Target: the auto-transporter adhesin head GIN domain-containing protein from a Verrucomicrobiota bacterium, possibly a single domain of it: MSLAGCNSQSGSIIEESLERVYPIEANADITVQNEDGAVLVYGSNTNELQIHATKKAYSSRRLKEIAIDVSVHATTVSIGTKFPPKRRWALTDHSGTVDYTIVLPATTNLQQLRLAAGEILVDGMRGLQQS

Starting nanobody, numbered sequentially along the chain: QVKLEESGGGLVQAGGSLRLSCAASERISDSSSIAWFRQAPGAEREFVAVIEWSSNFTYYADSVKGRFTISRDNAKVTVYLQMNNLKREDTAVYFCAVSSSYTSSYREKDYDYWGQGTQVTVSS

Structure prediction before any mutation:
Amino acid sequence: MSLAGCNSQSGSIIEESLERVYPIEANADITVQNEDGAVLVYGSNTNELQIHATKKAYSSRRLKEIAIDVSVHATTVSIGTKFPPKRRWALTDHSGTVDYTIVLPATTNLQQLRLAAGEILVDGMRGLQQS
Amino acid sequence: QVKLEESGGGLVQAGGSLRLSCAASERISDSSSIAWFRQAPGAEREFVAVIEWSSNFTYYADSVKGRFTISRDNAKVTVYLQMNNLKREDTAVYFCAVSSSYTSSYREKDYDYWGQGTQVTVSS
């Protein structure tokens, strides 16, 4: 069992990883949205969507607040990072990044890829791409 | 070691409904996923549906989408599969399984603990 996420960690970065693996349509339309962190996308000869995501933050509470939403609707697949609304009190932990590695069937269409800050890499895709 | 016990299977006419339960013997990790798989006679075991224990994430095989609903009751440490509009091709032994931490998948190799299965038979 991988040990992702630690008990309360003052002053240091903690991590939590997750993996999601599912079949998707060969010509599905893919939308990816992230805030801070990397988005690495690789094409494959399979019919699988594979998402490996690593969340990083200064506290376990903050890690739990960062959501990774995946939805499949007809032939559209959306992958997104969600943060709760900011709290107005001082010294609230607003840390957090998510690094994605996403493997898609090379035939799928990367309709949108948005990242607020960080690295984007797209390799091995043969479908339509927009960033 | 978590032990899983399926119940709620039986004989039902096509178009009918059944609700399967998967009860765990002890607390399931917040990072785990619980899935249903099924195996018809002479076939390989196939994915049906998965739910993450601590999130709203669910996923369904195309063959059951719109007819089956997976849900959970964390207090009872139980996962359910509501099966509506049953068809003859839904006849199988249904198994529940618990994944490795932080993994949610349609692949049976990603699941560490399995129940013994409950038979569902759909007649005309």

The structures and binding effects below may be plausible, but all are computed and none is measured.

## Mutant 1: Y106R

In the starting design, our first baseline, the binder's Y106 in CDR3 lies against target V21, Y22, P23 and E48. It hydrogen-bonds to E48 and pairs backbone to backbone with V21. Should Y to R at position 106 be considered a predicted gain-of-binding variant?

Result: No, it is predicted to lose binding by a large margin. The mutant cannot be placed reliably on the target. Arginine could in principle pair with E48, but it probably cannot replace a flat ring on this largely nonpolar patch. Y106 stays.

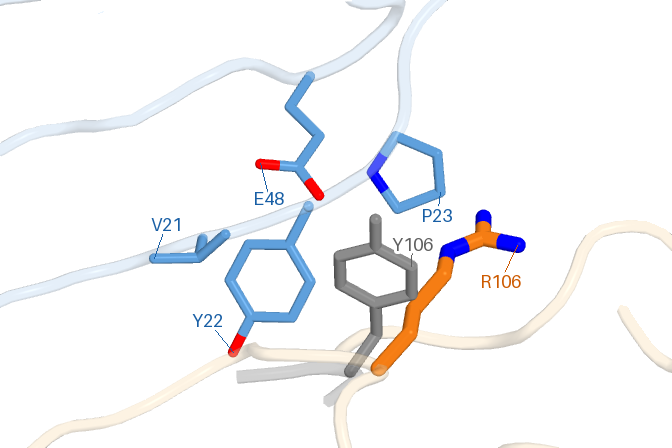
Y to R at position 106, laid onto the baseline pose beside target V21, Y22, P23 and E48, with the old side chain gray, the new one orange and target residues blue. Throughout, dashed lines are the polar contacts of just the one model drawn; the text follows the consensus of the predictions, so the two can differ.

## Mutant 2: Y102S

The binder's Y102, also in CDR3, rests against target E16, S17 and L18 and makes a backbone hydrogen bond with E19. What is the predicted verdict on Y to S at position 102: tighter, looser or the same binding?

Result: Tighter in the model, and this mutant becomes the baseline. Serine gives up the ring's packing, keeps the backbone bond and hydrogen-bonds to the backbone of target S17. Elsewhere, binder T103 gains a hydrogen bond to target E19, and binder F57 reaches target V72. A small polar residue may let the loop settle more closely along the target's strand.

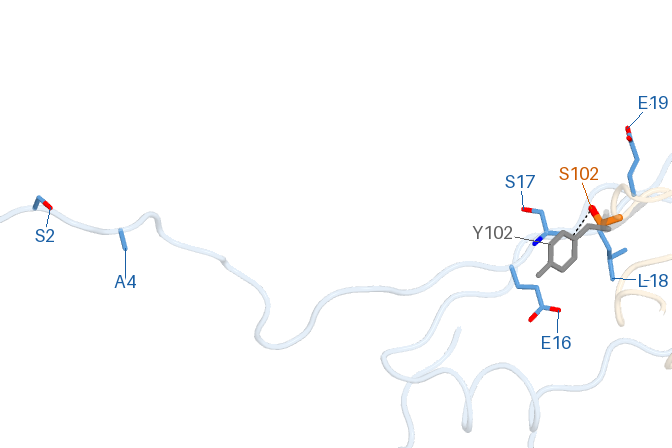
Y to S at position 102, with target E16, S17, L18 and E19.

## Mutant 3: N56D

The binder's N56 sits in CDR2 and has no lasting contact with the target. Is N to D at position 56 predicted to do anything to binding at all?

Result: Not really, it is predicted to be neutral. Aspartate finds no partner either, which probably explains why the added charge matters so little. The hydrogen bond from binder T103 to target E19 disappears without evident cost. The baseline keeps N56.

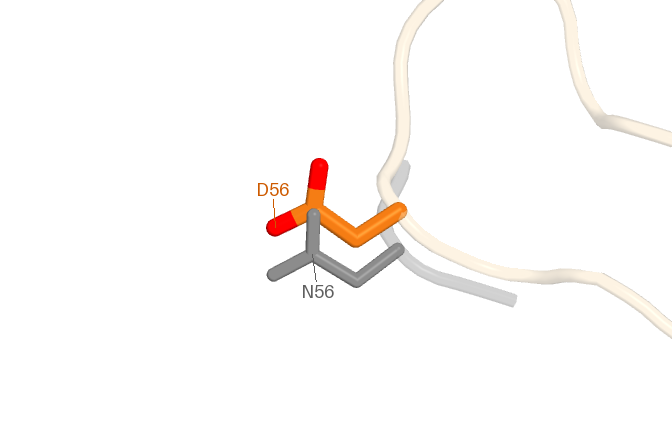
N to D at position 56, with no target residue near enough to be drawn.

## Mutant 4: Y106V

The binder's Y106 still covers target V21, Y22 and P23 and hydrogen-bonds to E48. Does V in its place, Y to V at position 106, make this a weaker predicted binder?

Result: Yes, predicted binding is much weaker, so Y106 stays. Valine keeps the backbone pairing with V21 and touches Y22 and P23, but loses the packing against V21 and all contact with E48. Binder V50, F57 and T103 also lose contacts, with target Y22, V72 and E19 respectively. Taken with the arginine mutant, this suggests that the site needs both a broad ring and a polar tip.

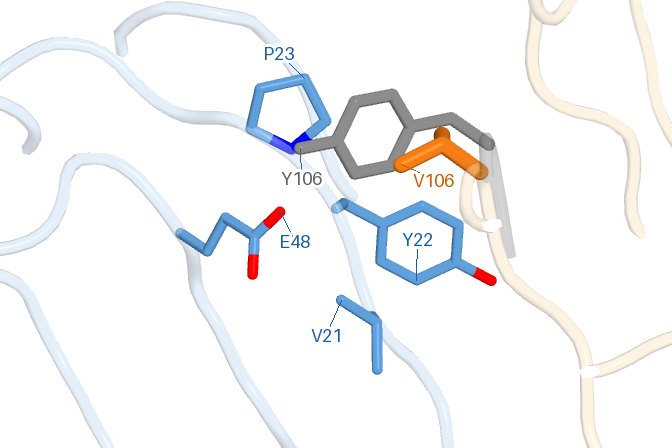
Y to V at position 106, with target V21, Y22, P23 and E48.

## Mutant 5: V50F

The binder's V50, in CDR2, touches the ring of target Y22. Should V to F at position 50 count as a predicted gain-of-binding variant?

Result: Yes, it gains binding in the model and becomes the baseline. Phenylalanine meets the same Y22, and its larger aromatic surface probably fills the space better.

The surroundings shift too. Binder S105 now touches target V21, and binder R107 forms a salt bridge with target E48. Binder F57 leaves target V72, while binder Y59 and S104 lose their hydrogen bonds to the target's P23 backbone and Y22, respectively. The benefit may come from this rearrangement as well as from the ring.

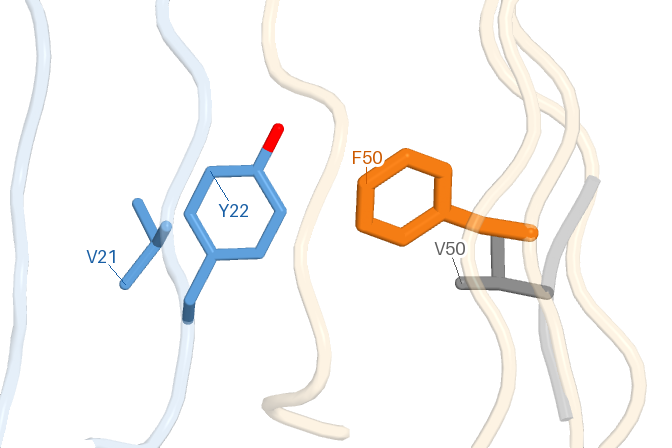
V to F at position 50, with target V21 and Y22.

## Mutant 6: S104N

The backbone of the binder's S104, in CDR3, hydrogen-bonds with the backbone of target E19 and V21, much as neighbouring strands do in a sheet. Is the predicted verdict on S to N at position 104 tighter, looser or the same binding?

Result: Much looser, by prediction, and S104 stays. Asparagine keeps the same backbone bonds, so the contacts do not explain the drop. One possibility is that there is little room for a larger side chain where the chains run so close.

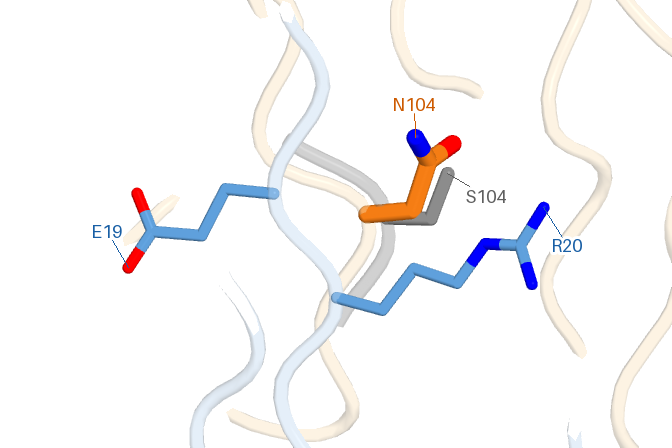
S to N at position 104, with target E19 and R20.

## Mutant 7: E52V

The binder's E52, in CDR2, forms a salt bridge with target R20. Does E to V at position 52 do anything to predicted binding?

Result: Yes, it greatly weakens predicted binding, and no dependable pose emerges. Valine is short and uncharged, so it likely leaves the positive charge of R20 without its partner. The baseline keeps E52.

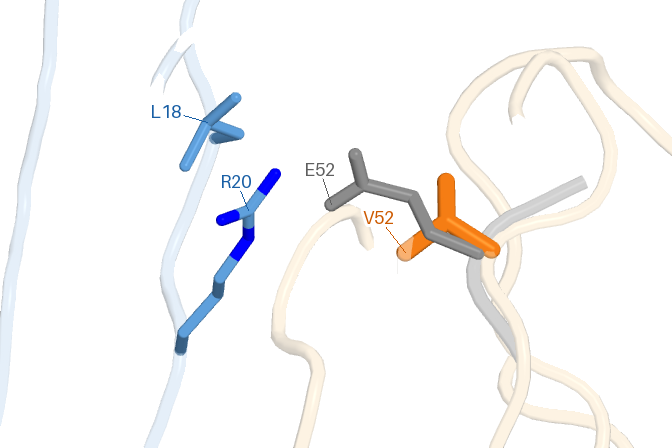
E to V at position 52, laid onto the baseline pose beside target L18 and R20.

## Mutant 8: S104Y

The binder's S104 holds target E19 and V21 through its backbone. Is S to Y at position 104 expected to make this a weaker binder?

Result: Yes, far weaker in the model, so serine stays. Tyrosine preserves the backbone bonds and adds packing against target R20, but binder F57 loses touch with target V70. The ring probably crowds the area around R20, so an added contact need not mean a better fit.

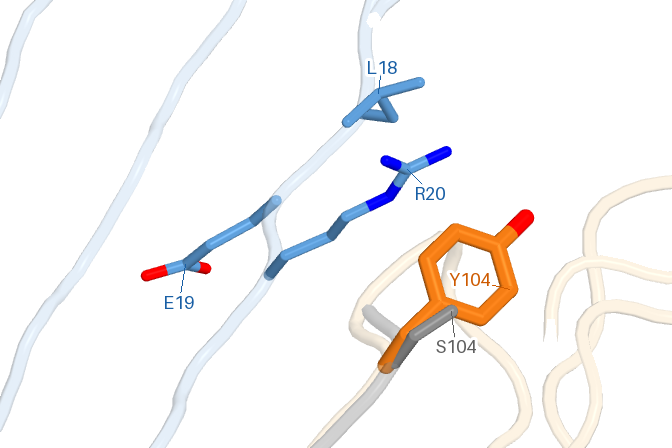
S to Y at position 104, with target L18, E19 and R20.

## Mutant 9: F57D

The binder's F57, in CDR2, lies across target R20, Y22 and V70. Should F to D at position 57 be considered a gain-of-binding variant in the model?

Result: No, predicted binding is about neutral, and F57 stays. Aspartate loses Y22 and V70 but still touches R20 and forms a salt bridge with it, while sitting near the like charge of target D69. Binder E52 and S102 gain packing against target R20 and L18, respectively, and binder T103 loses its hydrogen bond to target E19. The gains and losses appear to cancel.

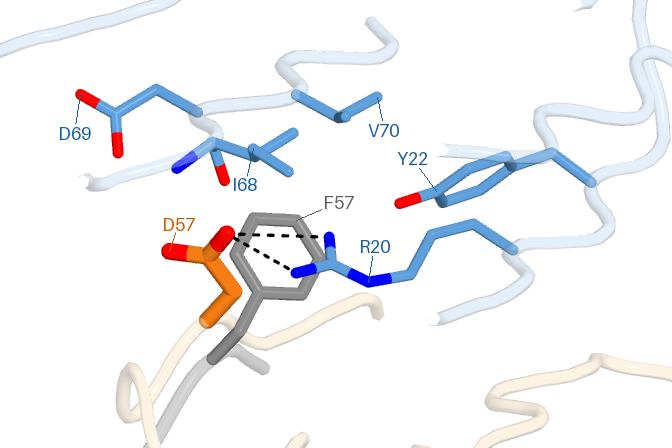
F to D at position 57, with target R20, Y22, D69 and V70.

## Mutant 10: S104D

The binder's S104 is small and neutral, with its backbone paired to target E19 and V21. For S to D at position 104, is predicted binding tighter, looser or the same?

Result: Far looser in the prediction, which fails to settle on a trustworthy pose. Aspartate is larger than serine and would bring a negative charge near target E19. Since neutral replacements also do badly, size may be the shared problem, with charge adding to it. S104 stays.

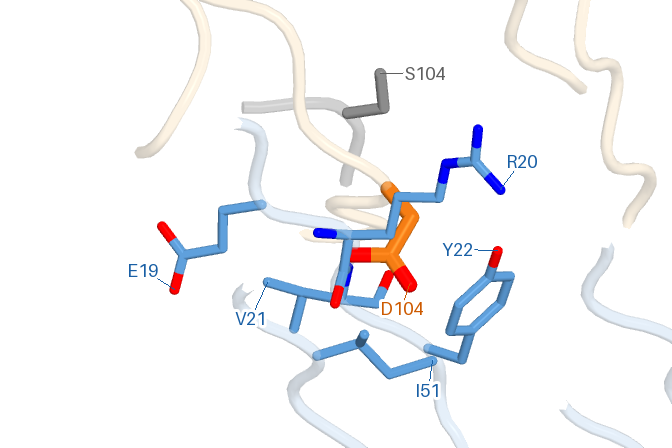
S to D at position 104, laid onto the baseline pose beside target E19, R20, V21 and Y22.

## Mutant 11: S104T

Threonine differs by a methyl group from the binder's S104, the backbone partner of target E19 and V21. Is S to T at position 104 expected to affect binding at all?

Result: Yes, it weakens predicted binding, though less than the other mutations here. The backbone bonds survive, so the contacts again offer no explanation. A milder penalty for the smallest addition fits the idea of a cramped site. The baseline keeps serine.

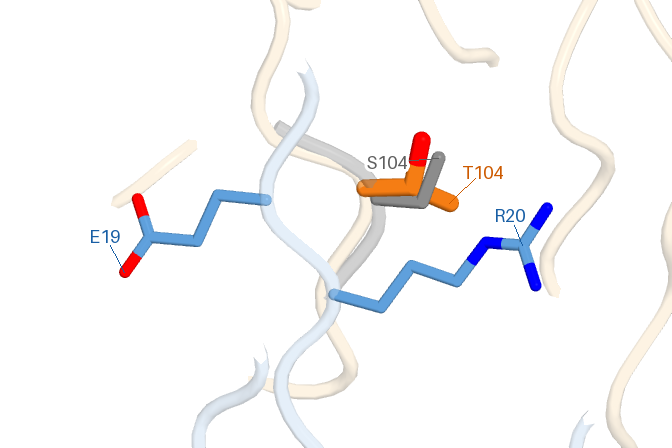
S to T at position 104, with target E19 and R20.

## Mutant 12: S102D

In the current baseline, the binder's S102 makes a backbone hydrogen bond with target E19. Does S to D at position 102 make this a weaker binder in the model?

Result: Yes, it is predicted to be weaker, and S102 stays. Aspartate keeps the backbone bond and adds contact with target S17 and L18. Its negative charge is probably unwelcome along a stretch that already carries target E16 and E19.

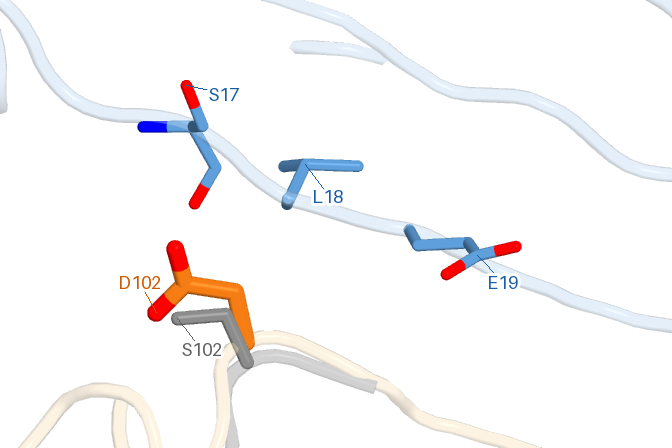
S to D at position 102, with target S17, L18 and E19.

## Mutant 13: E52M

The binder's E52 supplies the negative partner for target R20. Should E to M at position 52 be regarded as a predicted gain-of-binding variant?

Result: No, it suffers a large predicted loss. The salt bridge is gone, and the nanobody takes a different pose in which methionine touches target T101. Methionine has roughly glutamate's reach, so this outcome and the valine one together suggest that the charge is what holds the pose. E52 stays.

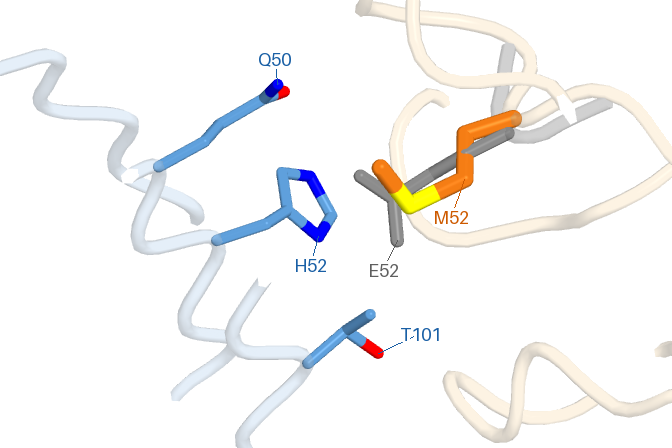
E to M at position 52, with the old binder laid onto the new pose beside target Q50, H52 and T101.

## Mutant 14: D110E

The binder's D110, in CDR3, only grazes target V21. What is the predicted verdict on D to E at position 110: tighter, looser or the same?

Result: Looser, as modelled, so D110 stays. Glutamate makes no consistent contact with the target. Losing so faint a contact hardly explains the outcome, and the shorter aspartate may instead help to shape the loop.

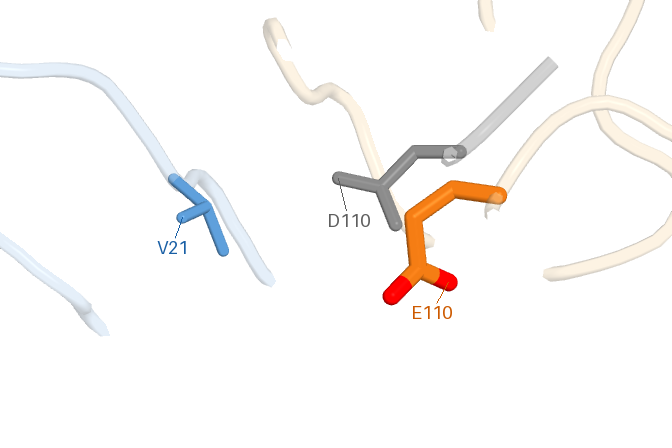
D to E at position 110, with target V21.

## Mutant 15: S54T

The binder's S54, in CDR2, just brushes target E16. Does S to T at position 54 do anything to computed binding?

Result: Yes, it is predicted to weaken it, and the baseline keeps S54. Threonine has no sustained contact with the target. The contacts reveal little about why, though a branched side chain may suit this part of the loop less well.

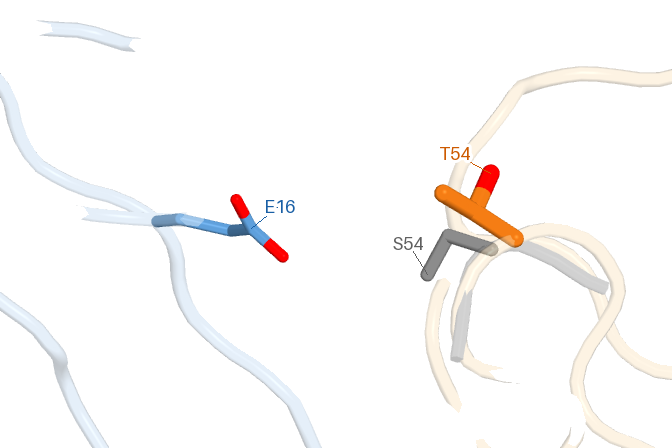
S to T at position 54, with target E16.

## Mutant 16: F57Y

The ring of the binder's F57 rests against target R20, Y22 and V70. Is F to Y at position 57 predicted to make this a weaker binder?

Result: No, a stronger one in the model, and it becomes the baseline. Tyrosine keeps all that packing and adds hydrogen bonds to target Y22 and the backbone of V70. Whereas aspartate trades packing for a polar contact, tyrosine offers both, which likely explains the gain.

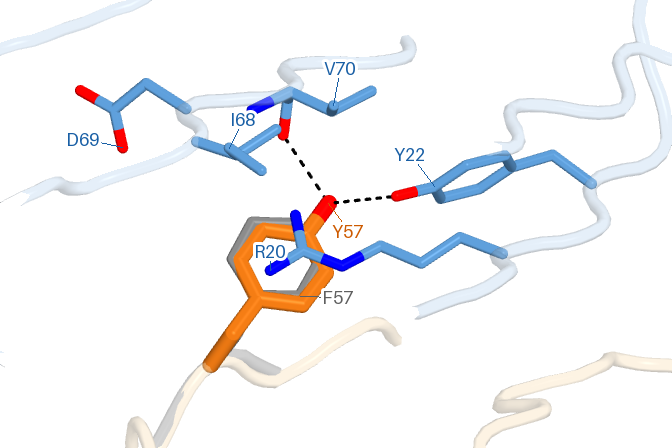
F to Y at position 57, with target R20, Y22 and V70.

## Mutant 17: S102N

In this baseline, the binder's S102 hydrogen-bonds to the backbone of target S17 and pairs backbone to backbone with E19. Should S to N at position 102 be considered a predicted gain-of-binding variant?

Result: No, predicted binding is essentially neutral, so S102 stays. Asparagine keeps these bonds and adds contact with target L18. Since the similarly sized aspartate does worse, this site seems to prefer a compact, uncharged polar residue.

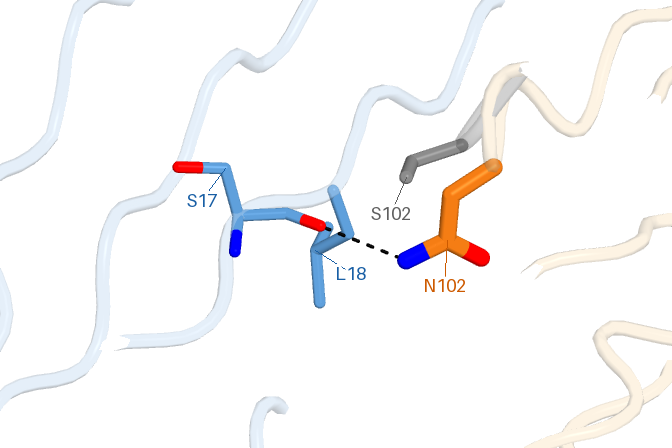
S to N at position 102, with target S17 and L18.

## What the predictions favor

The best design carries Y to S at position 102, V to F at position 50 and F to Y at position 57. Its interface is modelled with confidence, and it is predicted to bind far better than the start.

Final nanobody: QVKLEESGGGLVQAGGSLRLSCAASERISDSSSIAWFRQAPGAEREFVAFIEWSSNYTYYADSVKGRFTISRDNAKVTVYLQMNNLKREDTAVYFCAVSSSSTSSYREKDYDYWGQGTQVTVSS

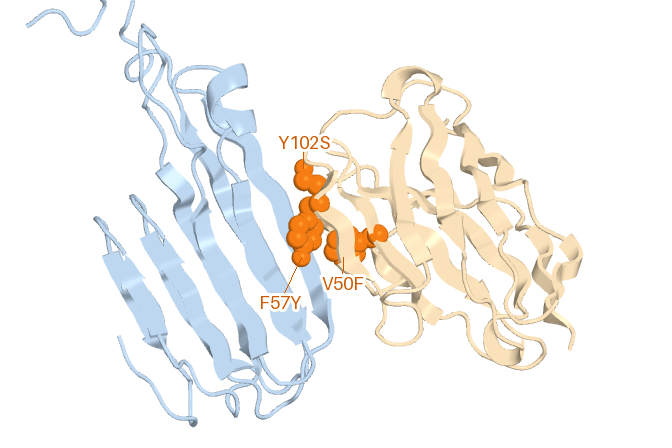
The whole final complex, with the target pale blue, the binder pale orange and the side chains that differ from the start as orange spheres.

The predictions favor a CDR3 that pairs with the target's strand at E19 and V21, through the backbone of binder positions 102, 104 and 106. Position 102 does best with a compact, neutral polar side chain, serine or asparagine. Position 104 favors serine over every larger residue tried. Position 106 favors tyrosine, which covers target V21 to P23 and reaches E48. Binder T103 and R107 add polar contacts with target E19 and E48, respectively.

On the CDR2 side, the predictions favor glutamate at binder position 52 to pair with target R20, and aromatic rings around target Y22. F50 and Y59 supply packing there, while Y57 both packs and hydrogen-bonds.

The changes to avoid, by these predictions, are removing the binder's charge at 52, replacing its ring at 106, enlarging 104, and putting a bulky ring or an acid at 102. Even conservative mutations at the marginal binder positions 54 and 110 carry a predicted cost.